Researcher: The nanobody covers a mostly helical surface of the archaeal UPF0175 protein APE_0276a, where aromatic and aliphatic side chains lie among charged ones.

The target is MAGIGSRRIVIEVPEGLRVPPGELEKRLRIELALRLYEKGIASLGQARKIAGLSKWDFLELLAREGIPLHYSEEELKEDLEVAKKLAEK

The starting nanobody is EVQLVESGGGLVRAGGSLRLSCAASLRTRTPTIGVMGWFRQDPGKEREFVAAILTHFNITSYPDSVKGRFTISKDNARNAVYLQMNNLKPEDTAVYYCAVLGGSRDDGFSYLYWGQGTQVTVSS

The predicted pose of the binder on its target:
């Protein structure tokens, strides 16, 4: 389902890319997301959506790829406070 | 589902130290664990944030009440988190709960999982 503020683009790629069968789109989404995040073009939230991953899966991916994360102590505290309030309901 | 087991609580004199441990047990396909941490609670009160660490990046957070005295650390290979508590004070007496913030395949939401708690008692 397309979200508010999304765009669809079409990119032709040459045949013979060295990816397992059926995994081309996923691989391209991952690579695009990582590069856009690394270059500061995409925020963490934008990049993980491009990759089709949860926030935490994308963070784990960034760590495995050795990509620096800009994520503050304040953001960590905020994530916890939101989660705690949801658990209290 | 994430199951959390805490250990390391006990009775200690003021000024002493304790080290709490928490291991996350992953049953099947588990959510990716993003944050591990500790809260504490006196009976009849809200759980109070104590420490947290972002699992893959060693970014930590502490409230002022424990900053400089408590240190959180993580062993990613074991999905375990530790809380080193130094210079303990009677007001640190509480049940300490391990907490894990993680996500499933669901977009946009994170889930907080709790351990069963371990008692820390600091005597004068």
């Amino acid at each position: 389902m397309a979200g508010i503020g999304s765009r669809r683009i079409v990119i032709e790629v040459p045949e013979g890319l060295r990816v397992p069968p059926g995994e081309l789109e996923k691989r391209l989404r991952i690579e695009l997301a990582l590069r856009l995040y690394e270059k500061g073009i995409a925020s963490l939230g934008q990049a993980r959506k491009i990759a089709g991953l949860s926030k935490w899966d994308f963070l784990e991916l960034l760590a495995r790829e050795g990509i620096p994360l800009h994520y503050s102590e304040e953001e960590l505290k905020e994530d916890l406070e939101v989660a705690k309030k949801l658990a209290e309901k | 589902e994430v199951q959390l087991v805490e250990s390391g609580g006990g009775l200690v004199r003021a000024g002493g130290s304790l080290r709490l441990s928490c291991a996350a047990s992953l049953r099947t396909r588990t959510p990716t664990i993003g944050v591990m941490g500790w809260f504490r609670q006196d009976p009849g009160k809200e759980r109070e944030f104590v420490a947290a660490i972002l699992t893959h990046f060693n970014i930590t957070s502490y409230p002022d009440s424990v900053k400089g005295r408590f240190t959180i650390s993580k062993d990613n290979a074991r999905n375990a988190v530790y809380l080193q508590m130094n210079n303990l004070k009677p007001e640190d007496t509480a049940v300490y709960y391990c907490a894990v913030l993680g996500g499933s395949r669901d977009d946009g939401f994170s889930y907080l999982y709790w351990g069963q708690g371990t008692q820390v008692t600091v005597s004068s």

Modeller: Every structure and outcome here is a computed prediction, not a laboratory measurement. Numbering runs sequentially along each chain, without an antibody scheme, and edits are always in the binder.

Researcher: What happens with H56F in CDR2, plus L101V and G102A in CDR3?

Modeller: The result is a better predicted binder and becomes the baseline. Binder F56 keeps histidine's contact with target E60 and trades A63 for L59, a suitable partner for a nonpolar ring. V101 still meets target W56 and A83 but leaves D79, while A102, like glycine, only grazes W56. No edit can be credited alone.

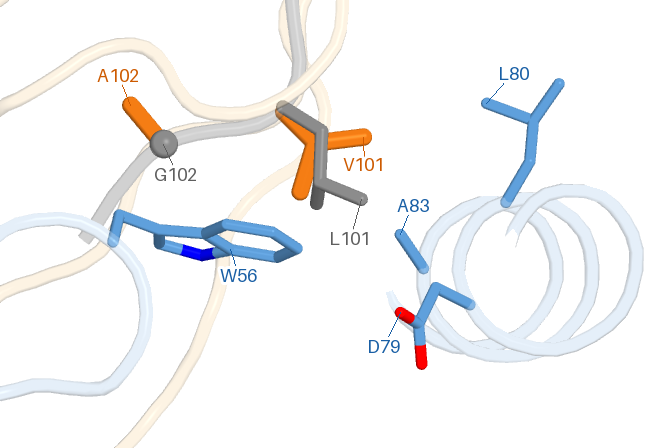
L101V and G102A beside target W56, D79 and A83, with old side chains gray, new ones orange and target residues blue. In every panel, a dashed line is a polar contact in that particular model; the text follows the consensus of the predictions, so the two can differ.

Researcher: And G34L in CDR1, with A102M?

Modeller: The modelled interaction gets much weaker, with no reliable binding arrangement. Both original residues are tiny and skim target W56, so larger ones may not fit.

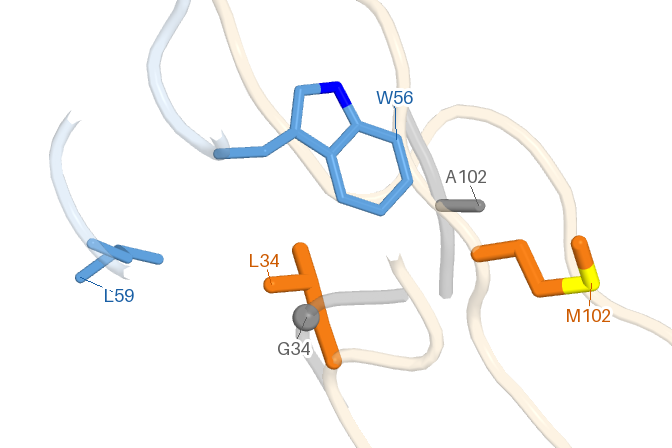
G34L and A102M near target W56 and L59.

Researcher: How about T32V, L54V and L112Y, one in each CDR?

Modeller: That is a far poorer predicted binder, and its placement is uncertain. Valine lacks a hydroxyl for T32's hydrogen bond to target D57. The other edits shorten a leucine lying against target L59 and Y71 and enlarge one against A83 and K84. Any could be responsible.

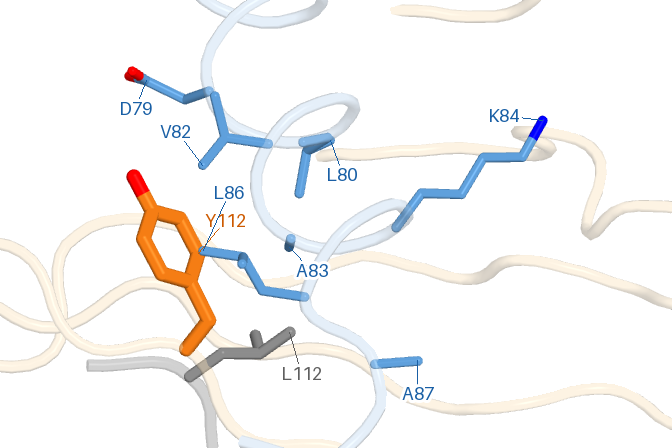
L112Y near target A83, K84 and A87.

Researcher: What do V101S, A102D and R105T do in CDR3?

Modeller: They weaken the modelled interaction sharply. S101 hydrogen-bonds to target W56 but gives up valine's packing on W56 and A83. D102 hardly reaches W56, and position 105 shifts from brushing target D57 to brushing S54. The new bond may be poor compensation for nonpolar contact.

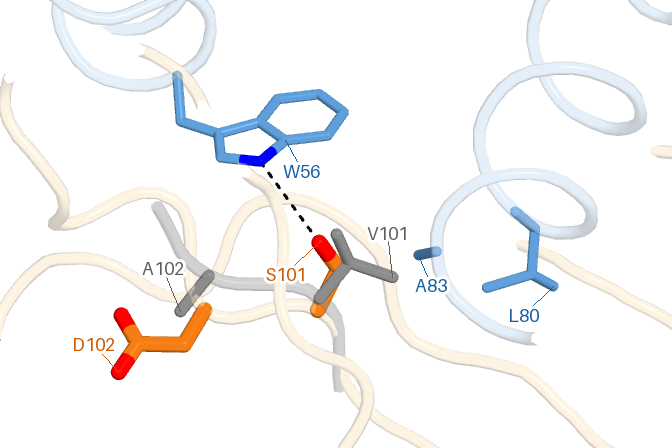
V101S and A102D beside target W56, L80 and A83.

Researcher: Take G34V with F57V.

Modeller: A much poorer predicted binder results, without a dependable pose. Binder F57 loses the ring that rested on target L59, L62, A63 and L69. But G34 also gains bulk beside target W56 again, so the ring's loss need not be the cause.

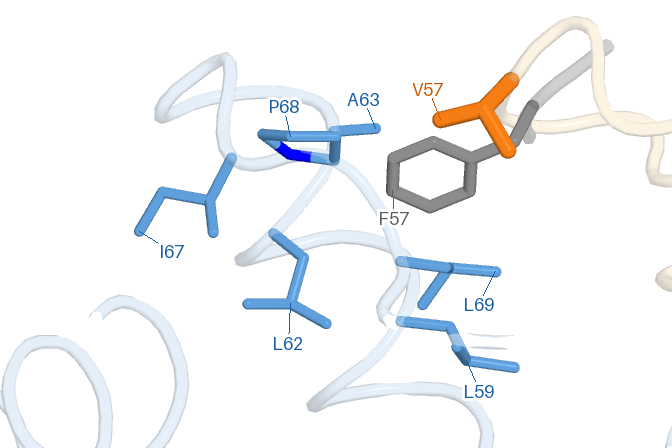
F57V near target L59, L62, A63 and L69.

Researcher: What about L54M and S61D in CDR2?

Modeller: The modelled interaction becomes far weaker and the pose unclear. Binder S61 hydrogen-bonded to target E73, which aspartate would probably repel. Methionine stays nonpolar but may fit target L59 and Y71 differently from branched leucine.

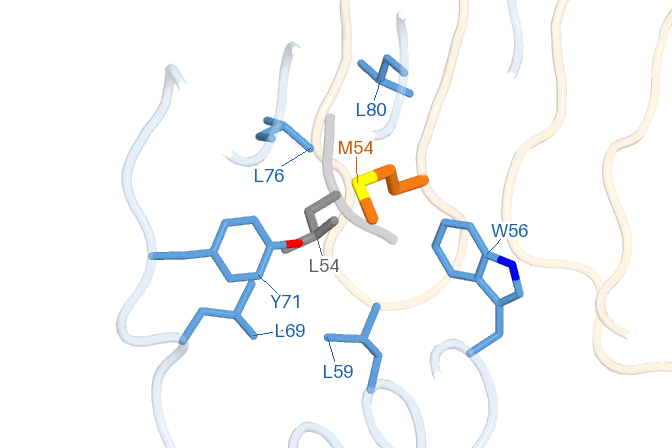
L54M near target L59, Y71 and L76.

Researcher: And V35I in CDR1, with I59V in CDR2?

Modeller: The modelled interaction gets stronger, and both edits join the baseline. I35 keeps valine's contacts with target W56 and L76 and extends to D79. Binder V59, though shorter, holds target Y71 and adds L76. Together they seem to refine the fit while preserving its nonpolar character.

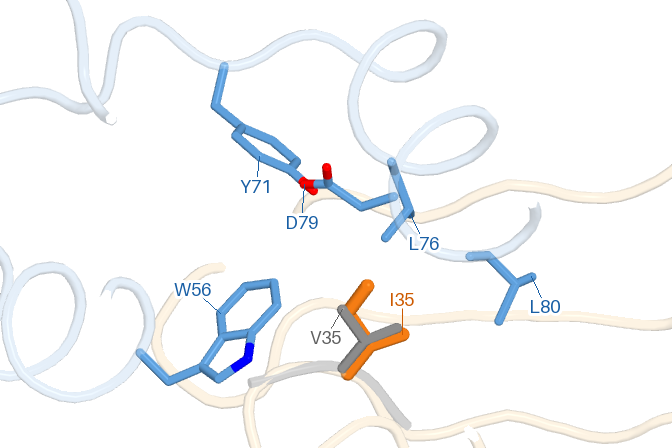
V35I among target W56, L76 and D79.

Researcher: How do G103S and S110K fare in CDR3?

Modeller: They make a far poorer predicted binder. S103 gains a hydrogen bond to target S54 and closer packing on W56. However, K110 loses serine's hydrogen bond to W56 and finds no stable partner, and binder F109 leaves target L86. Those losses plausibly outweigh the gains.

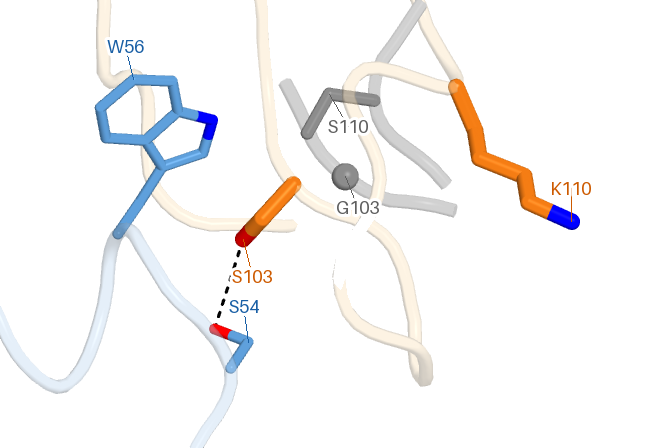
G103S and S110K near target S54 and W56.

Researcher: Consider I35H, F56K and F57W.

Modeller: The modelled interaction weakens greatly, leaving no trustworthy pose. Polar side chains replace I35, which lay against target W56, L76 and D79, and F56, against target L59 and E60. Tryptophan also adds bulk where F57 met target L62 and L69. Both polarity and crowding are possible causes.

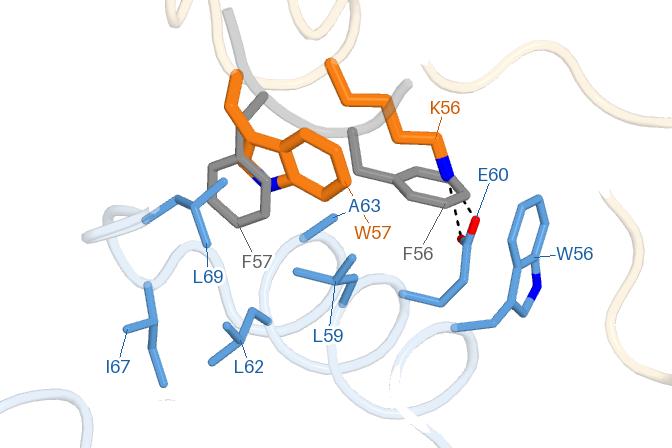
F57W and F56K near target L59, E60, L62 and L69.

Researcher: What comes of L54K with S61K?

Modeller: A much poorer predicted binder, with no clear placement. Binder L54 sat against target Y71 and L76, where burying a charge is probably costly. K61 could in principle pair with target E73, but it is much longer than serine, and target K77 is close.

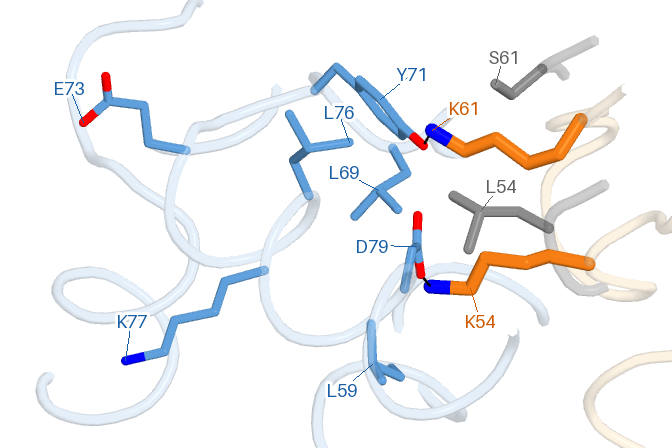
L54K and S61K near target Y71, E73, L76 and K77.

Researcher: And I35R, F56M and S110Y?

Modeller: The modelled interaction is much weaker, and the pose unresolved. Arginine brings charge to I35's place by target W56 and L76, methionine removes the ring against L59, and tyrosine probably cannot reproduce S110's short reach to W56. Their effects cannot be separated.

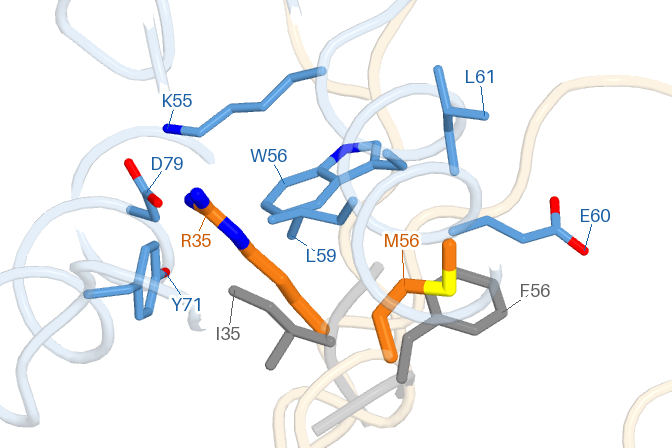
I35R and F56M near target W56, L59 and D79, with the variant laid onto the earlier design's pose.

Researcher: Where do L54D and F56I lead?

Modeller: To a far poorer predicted binder. Binder D54 retains target Y71 but loses L76, while I56 keeps L59 and E60. Nearby, binder F57 slides from target L62 and A63 to Y71, and V101 leaves target W56. An acid in this nonpolar patch may unsettle the packing.

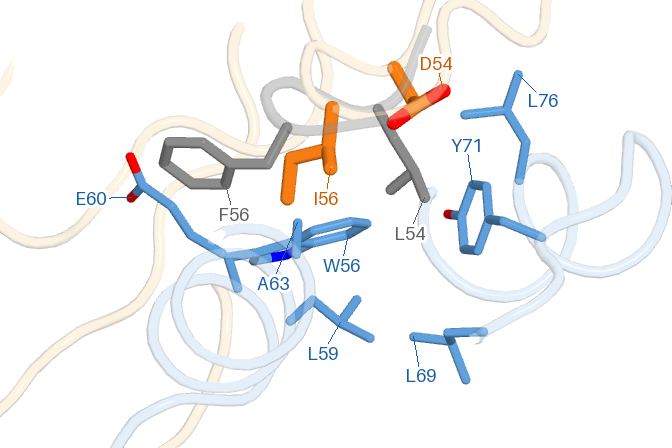
F56I and L54D near target L59, E60, Y71 and L76.

Researcher: What about F57G with G103T?

Modeller: This is a better predicted binder, so both edits carry forward. G57 gives up the ring's packing on target L59, L62, A63 and L69, and T103 only brushes target S54 and W56. Meanwhile binder F56 gains target A63, and V59 gains E73. Glycine may let CDR2 settle differently, though the contacts do not fully explain the gain.

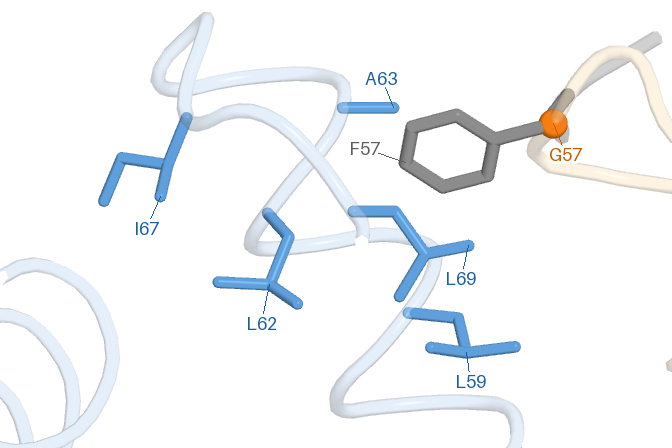
F57G beside target L59, L62, A63 and L69.

Researcher: How does the step with I53L, V59R and Y111V turn out?

Modeller: The modelled interaction gets far weaker. Position 53 stays marginal to target L76, and R59 adds a hydrogen bond to the backbone of target Y71. But V111 loses tyrosine's packing on target L86 and A87, F109 leaves L86, and L112 loses its backbone hydrogen bond with A83. CDR3's loosened grip is a likely contributor.

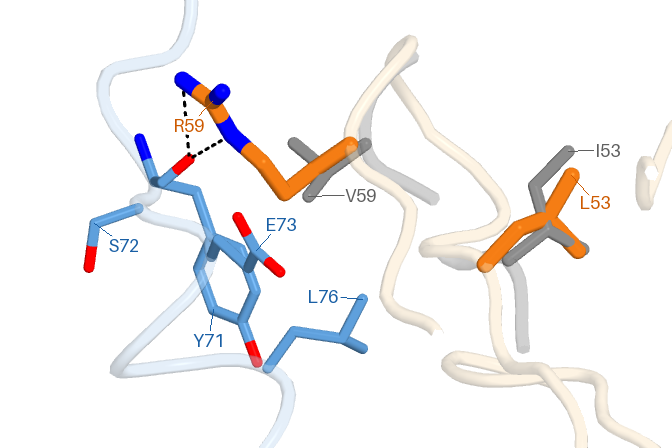
V59R and I53L near target Y71, E73 and L76.

Researcher: And F56I, T60S and Y111F?

Modeller: The design is a much poorer predicted binder. Binder I56 misses target A63, while position 60 remains peripheral to E73 and L76. F111 fails to hold target L86 and A87 despite its ring, and L112's backbone bond goes again. Tyrosine's hydroxyl may help position this stretch, though its role is not isolated.

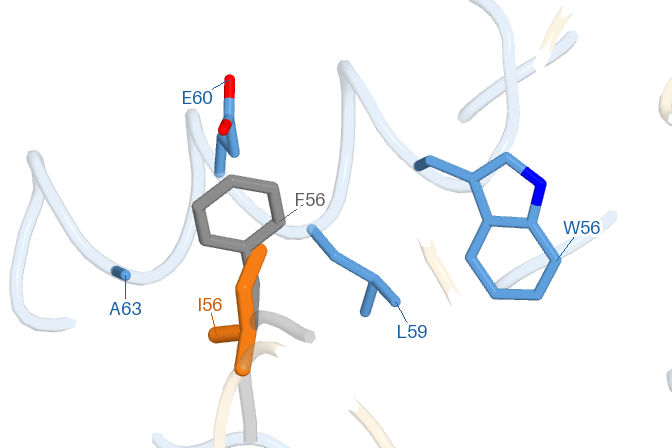
F56I near target L59, E60 and A63.

Researcher: What do T32S and R105S change?

Modeller: The modelled interaction is about as strong as before, so the baseline stays. S32 preserves the packing on target W56 and hydrogen bond to D57, and adds a bond to E60. Neither residue at 105 holds the target. Lost contacts of binder F56 with A63 and F109 with L86 may offset the new bond.

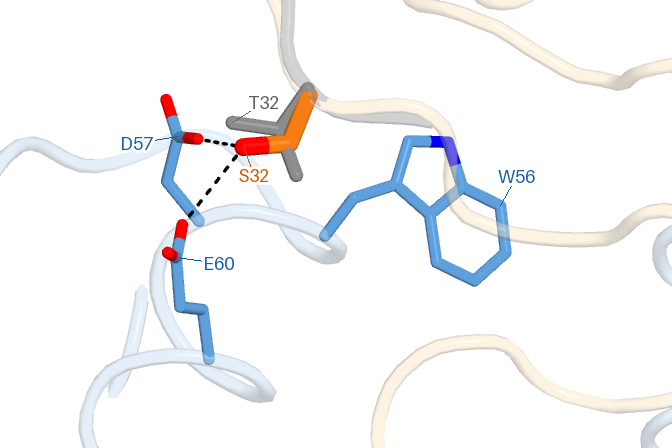
T32S beside target W56, D57 and E60.

Researcher: What about F56L, S110G and L112I?

Modeller: They give a far poorer predicted binder. Binder L56 keeps target L59 and E60 but not A63, and G110 has no hydroxyl to bond with target W56. I112 preserves leucine's contacts with A83 and K84, so suspicion falls more on the other edits.

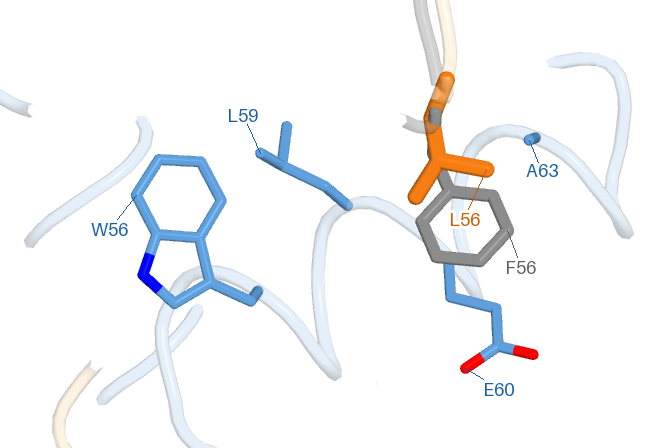
F56L near target L59, E60 and A63.

Researcher: Which design is best overall?

Modeller: The baseline carrying V35I, H56F, F57G, I59V, L101V, G102A and G103T. It is a far better predicted binder than the start, with a confidently modelled interface.

Its sequence is EVQLVESGGGLVRAGGSLRLSCAASLRTRTPTIGIMGWFRQDPGKEREFVAAILTFGNVTSYPDSVKGRFTISKDNARNAVYLQMNNLKPEDTAVYYCAVVATSRDDGFSYLYWGQGTQVTVSS

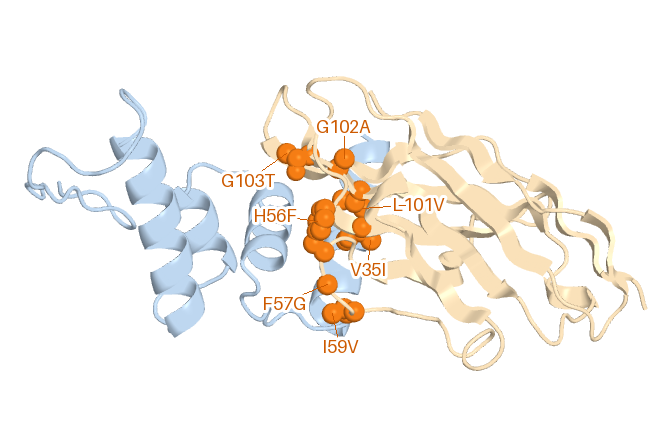
The final complex, target pale blue and binder pale orange, with side chains that differ from the start as orange spheres.

Researcher: What does this target want from a binder?

Modeller: The predictions favor closely fitted nonpolar side chains: binder I35 and V101 around target W56, L54 and V59 against Y71 and L76, and framework F39 and F49 on L80. They favor an aromatic F56 across target L59, E60 and A63, with F109, Y111 and L112 covering the helix from A83 to A87. Small hydroxyl residues suit the hydrogen bonds: threonine or serine at 32 for target D57, S61 for E73 and S110 for W56. Binder position 57 can do without a side chain.

The predictions argue against bulk at binder 34 and 102, charge at 35, 54 or 61, and replacing F56, S110 or Y111. Edits always came in combination, so each preference is an inference.